# Side-chain replacements in a minibinder directed at FliT

The target is the flagellar protein FliT from Rhodopseudomonas.

Target sequence: MAHTLEQKIIGLLEQETALRQWLEQMRALIKDSRGVTVIAGLSPAETEEFLRLDPQIRAHRGAMSQTEFEAARERHAELKDKIDTALQDNAIESLSDWGGAAARG

Starting binder sequence: SFQAMLERELPRDLREAVARGNVPAGAKLLMIIVALLPDRVLREIVAELEDYRREHPGISPGSRQIVDDSIATMKYELGQ

All structures and binding outcomes described here are computed predictions, not measurements.

## The surfaces around target Trp22, Trp98 and Ile92

Design 1. The replacement Y76D is predicted to make the binder bind far worse than its parent, the best design so far, which here is the starting sequence. Binder Tyr76, in helix 4, rests against target Ala18, Leu19, Trp22 and Arg58 and forms hydrogen bonds with Asp54 and Arg58. The aspartate variant has no reliable placement on the target. A short, charged side chain probably cannot fill the ring's space and may be repelled by target Asp54.

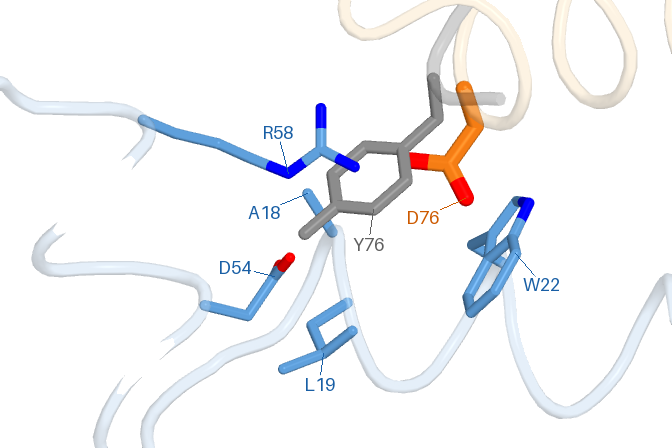
Y76D overlaid on the parent's pose, with the old side chain in gray, the new one in orange, and target Ala18, Leu19, Trp22, Asp54 and Arg58 in blue. Dashes in these pictures mark polar contacts in a single prediction; the discussion ignores those that don't recur across predictions.

Design 2. The model suggests that A19R leaves affinity about where it was. Neither alanine nor the much longer arginine makes a persistent target contact from this site in binder helix 1, and the parent is retained.

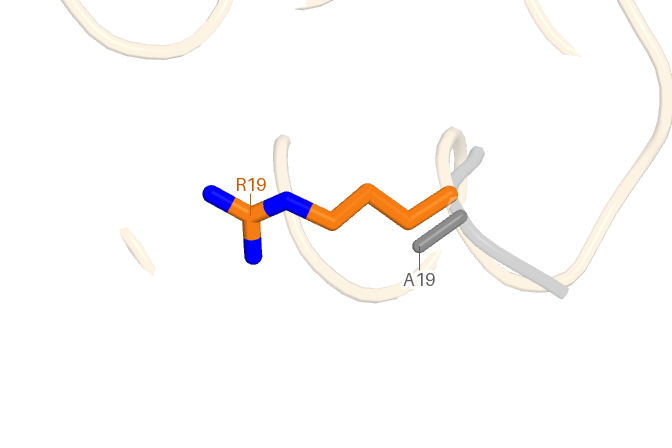
A19R, with no target residue near enough to be shown.

Design 3. When L29V is introduced, the modelled complex is about as tight as before. Binder Leu29, in helix 2, lies against target Trp98, a contact the shorter valine does not maintain. That contact appears dispensable in this parent, which stays unchanged.

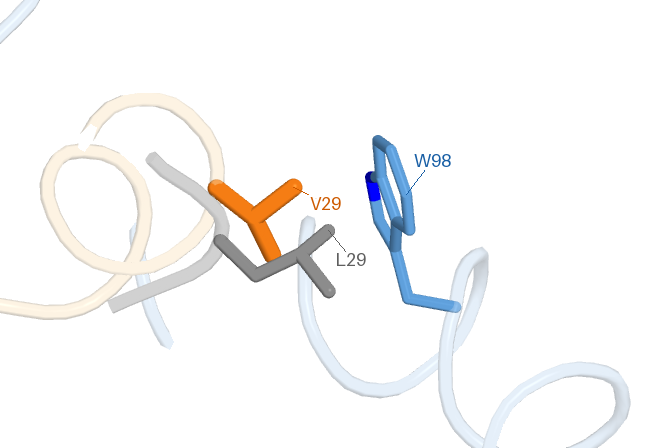
L29V beside target Trp98.

Design 4. Compared with the parent, the D69T variant ranks lower for predicted binding. Binder Asp69, in helix 4, only grazes target Gln25, yet with threonine the binding arrangement becomes uncertain. So light a contact does not explain the loss, although the aspartate may help support the binder's own structure.

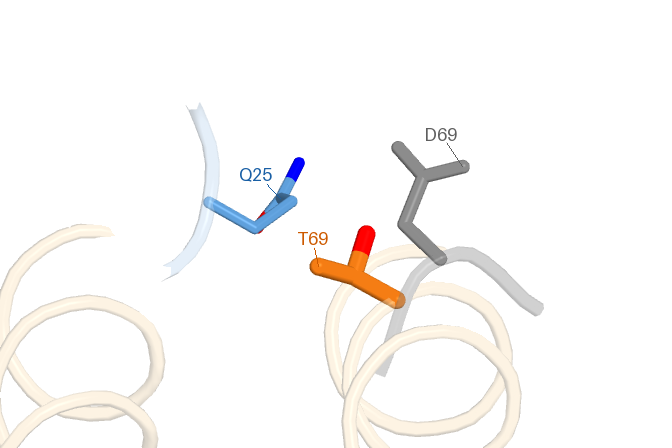
D69T superimposed on the parent's pose, with target Gln25.

Design 5. Predicted affinity for the L36N variant goes down. Binder Leu36, in helix 2, sits against target Gln88, Ala91 and Ile92, whereas the variant cannot be positioned with confidence. A polar amide is probably a poor partner for the nonpolar alanine and isoleucine side chains.

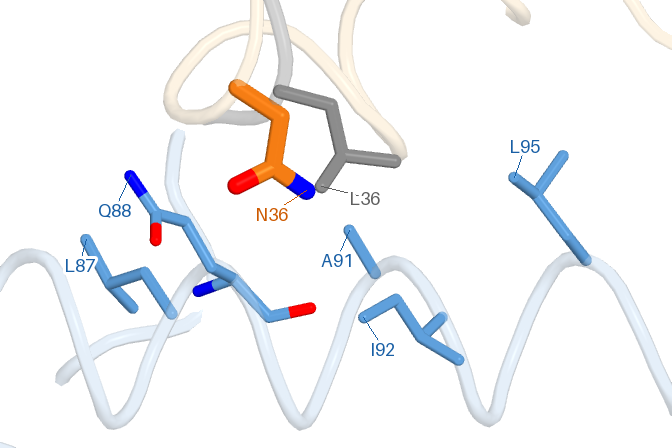
L36N on the parent's pose, with target Leu87, Gln88, Ala91, Ile92 and Leu95.

## Binder helix 1 and the target-facing sites of helices 2 and 4

Design 6. With L14V, the binder is expected to bind much as the parent does. Binder Leu14, in helix 1, has no consistent target partner, while valine meets target Trp98 in the variant's pose. The added contact brings no evident benefit, and the replacement is not kept.

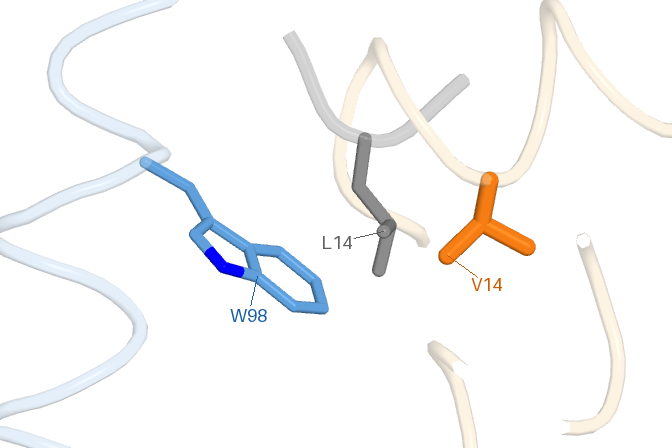
L14V and target Trp98, with the parent overlaid on the new pose.

Design 7. The model suggests that D69H leaves affinity far lower than before. The marginal contact of binder Asp69 with target Gln25 gives way to a complex with no dependable geometry. Histidine and threonine differ in shape but both remove a negative charge, so the carboxylate may matter in a way the target contacts do not reveal.

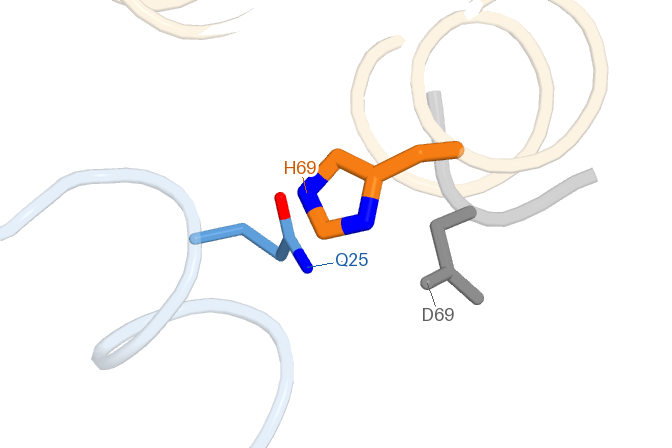
D69H placed on the parent's pose, next to target Gln25.

Design 8. When L14M is introduced, the predicted strength of the complex is essentially unchanged. Methionine, like binder Leu14, forms no lasting target contact. Together with the valine result, this suggests that the site tolerates different nonpolar side chains. Leucine stays.

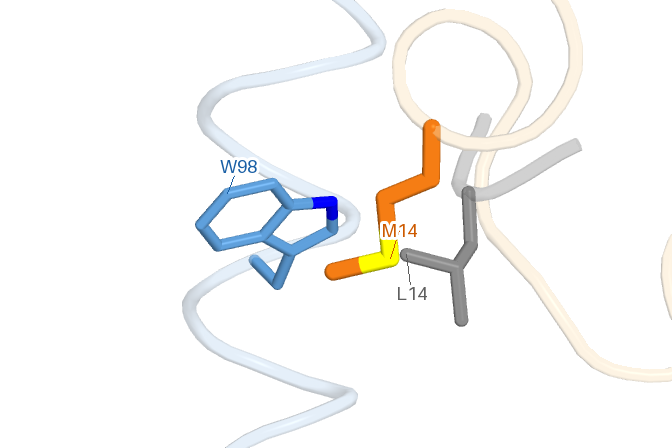
L14M and target Trp98, with the parent superimposed on the new pose.

Design 9. Set against the parent, the Y76E variant ranks far lower for predicted binding. Binder Tyr76 supplies both packing around target Trp22 and hydrogen bonds to Asp54 and Arg58, and with glutamate no well-defined complex emerges. Glutamate reaches farther than aspartate but also fares badly, which points to loss of the ring, the added negative charge, or both.

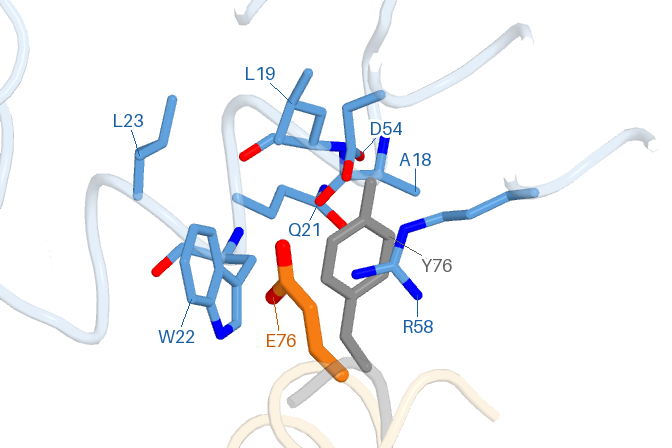
Y76E on the parent's pose, among target Ala18, Leu19, Gln21, Trp22, Leu23, Asp54 and Arg58.

Design 10. Computed affinity falls for the L36D variant. Binder Leu36 fits against target Gln88, Ala91 and Ile92, but the aspartate variant finds no reliable position. Nearby target Asp84 and Asp89 could repel it. However, neutral asparagine also lowers predicted binding, so lost hydrophobic packing is the likelier shared cause.

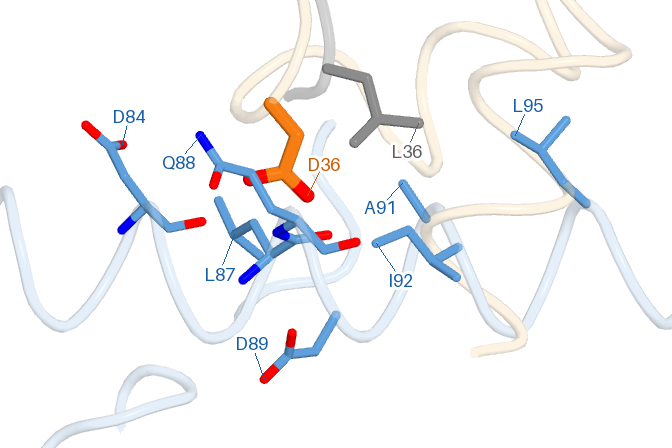
L36D on the parent's pose, among target Asp84, Leu87, Gln88, Asp89, Ala91, Ile92 and Leu95.

Design 11. D13F is predicted to make little difference to binding. Neither binder Asp13 nor the phenylalanine engages the target steadily from helix 1. Elsewhere, binder Leu29 loses its contact with target Trp98, again at no apparent cost. The starting sequence remains the parent.

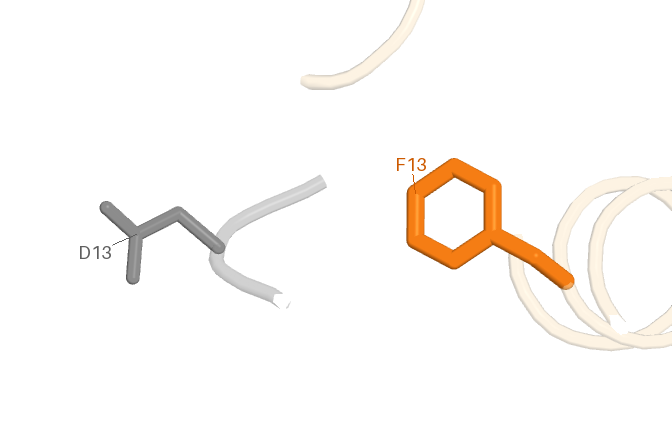
D13F, with the parent overlaid on the new pose and no target residue within drawing range.

Design 12. The model suggests that E16A leaves affinity higher than before, and this design becomes the parent. Neither binder Glu16 nor the alanine holds a target contact, so direct contacts do not account for the gain. Alanine favors helices and may stabilize helix 1, or removing a negative charge may ease the approach to an acidic target.

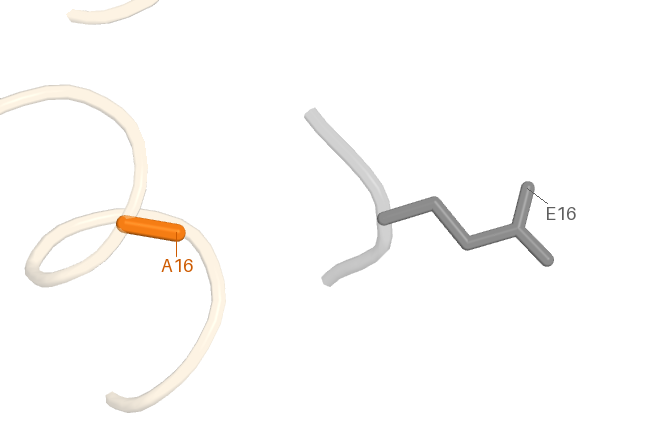
E16A, with the parent superimposed on the new pose and no target residue close enough to appear.

## The binder's contacts with target Leu95 and Lys80

Design 13. When I32L is added to the E16A parent, the modelled complex is about equally tight. Binder Ile32, in helix 2, touches target Leu95, whereas leucine leans on target Arg27. One packing contact seems to substitute for another, and isoleucine is retained.

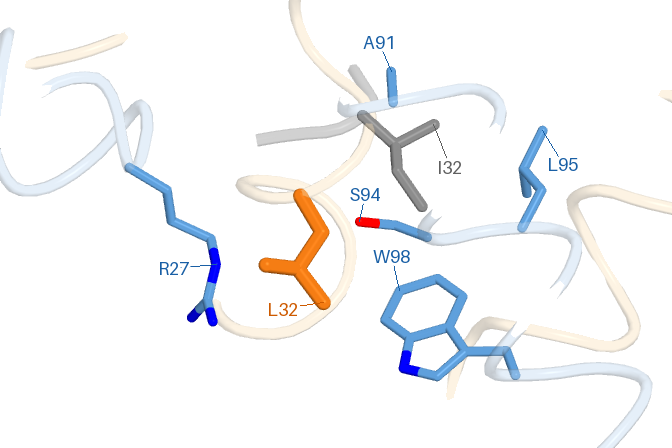
I32L with target Arg27, Ala91, Ser94, Leu95 and Trp98.

Design 14. Relative to the parent, the E77R variant ranks far higher for predicted binding. Binder Glu77, in helix 4, forms a salt bridge with target Lys80 but also lies near the like charge of target Asp84. Arginine gives up the salt bridge and settles against target Trp22. Relief of repulsion and the tendency of arginine to pair with aromatic rings may both contribute.

Other contacts shift as well. Binder Asp13 gains a hydrogen bond to target Trp98, and binder Met31 now meets target Met26 and Ala91. Binder Ala35 no longer rests on target Gln88, and the backbone hydrogen bond between binder Tyr76 and target Arg58 is lost. The gain may therefore reflect a wider adjustment of the interface. E16A/E77R becomes the parent.

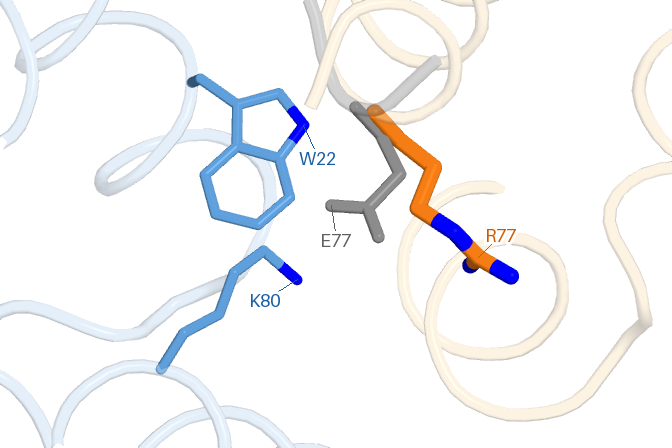
E77R with target Trp22 and Lys80.

## The binder's loops and the target's C-terminal segment

Design 15. Predicted affinity for the Q80L variant stays about the same. The binder's terminal Gln80 lies against target Lys80 and hydrogen bonds to it, while leucine keeps neither interaction. Contacts from a chain end may be too mobile to contribute much. The replacement is not carried forward.

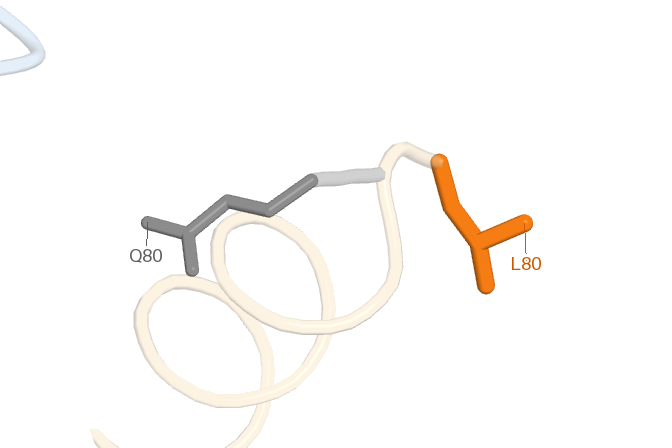
Q80L, with the parent overlaid on the new pose and no target residue near enough to draw.

Design 16. H56N is expected to leave the binder binding much as before. Neither histidine nor asparagine has a stable target partner in this binder loop. The hydrogen bond from binder Tyr76 to target Asp54 disappears, hinting that the tyrosine's packing matters more than this bond. The parent is kept.

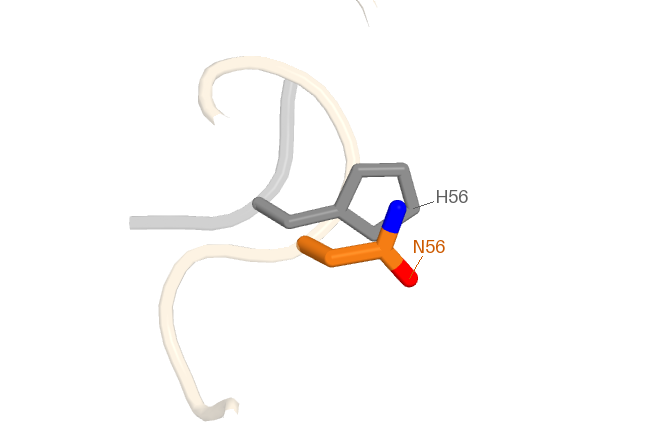
H56N, with no target residue within drawing range.

Design 17. The model suggests that R12V leaves affinity far below that of the parent. Binder Arg12, in helix 1, donates a hydrogen bond to the backbone of target Ala102, which the valine side chain cannot do. Binder Leu6 also loses target Leu95, and binder Asp13 and Ala25 lose target Trp98. New contacts, of binder Leu14 with target Ile92 and Leu95 and of binder Pro24 with target Trp98, do not compensate. Arginine plausibly holds helix 1 in register with this end of the target.

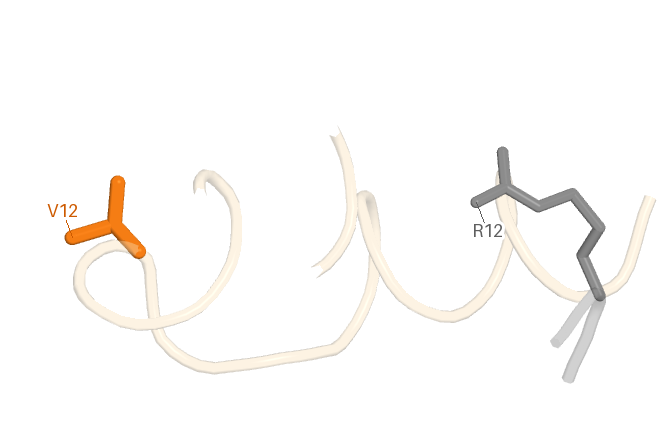
R12V, with the parent superimposed on the new pose and no target residue close enough to show.

## The interface as a whole

The best design is Design 14, E16A/E77R, which is predicted to bind far better than the starting sequence and has a confidently modelled interface.

Final binder sequence: SFQAMLERELPRDLRAAVARGNVPAGAKLLMIIVALLPDRVLREIVAELEDYRREHPGISPGSRQIVDDSIATMKYRLGQ

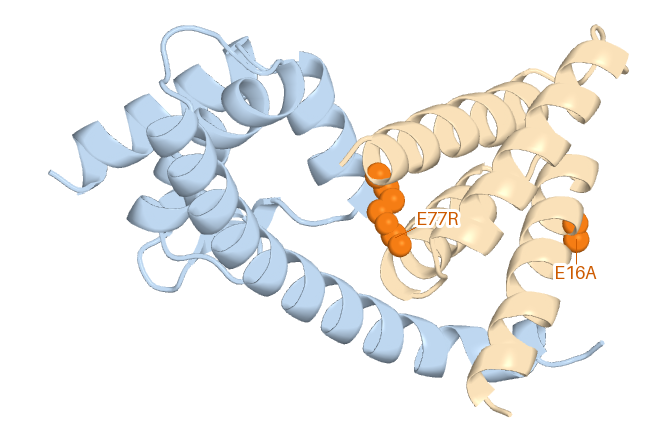
The whole final complex, with the target in pale blue, the binder in pale orange and the E16A/E77R side chains as orange spheres.

Around target Trp22, the predictions favor tyrosine at binder position 76, where acidic replacements are very costly, and arginine over glutamate at position 77. They also favor aspartate over threonine or histidine at binder position 69, beside target Gln25, although the reason is unclear.

Along the target helix from Leu87 to Trp98, the predictions favor a largely nonpolar face on binder helix 2. Binder Leu36 should stay hydrophobic, with asparagine and aspartate avoided. Binder Met31, Ile32 and Ala35 extend this face in the model, and positions 29 and 32 each tolerate the conservative replacement tried.

Near the target's C terminus, the predictions favor arginine over valine at binder position 12, probably because a long hydrogen-bond donor can reach the backbone of target Ala102. They also prefer alanine to glutamate at binder position 16, despite the lack of a direct contact. The replacements tried at binder positions 13, 14, 19, 56 and 80 offer no predicted advantage, though position 13 is examined only in a parent that lacks its hydrogen bond to target Trp98 and may be less tolerant in the final design.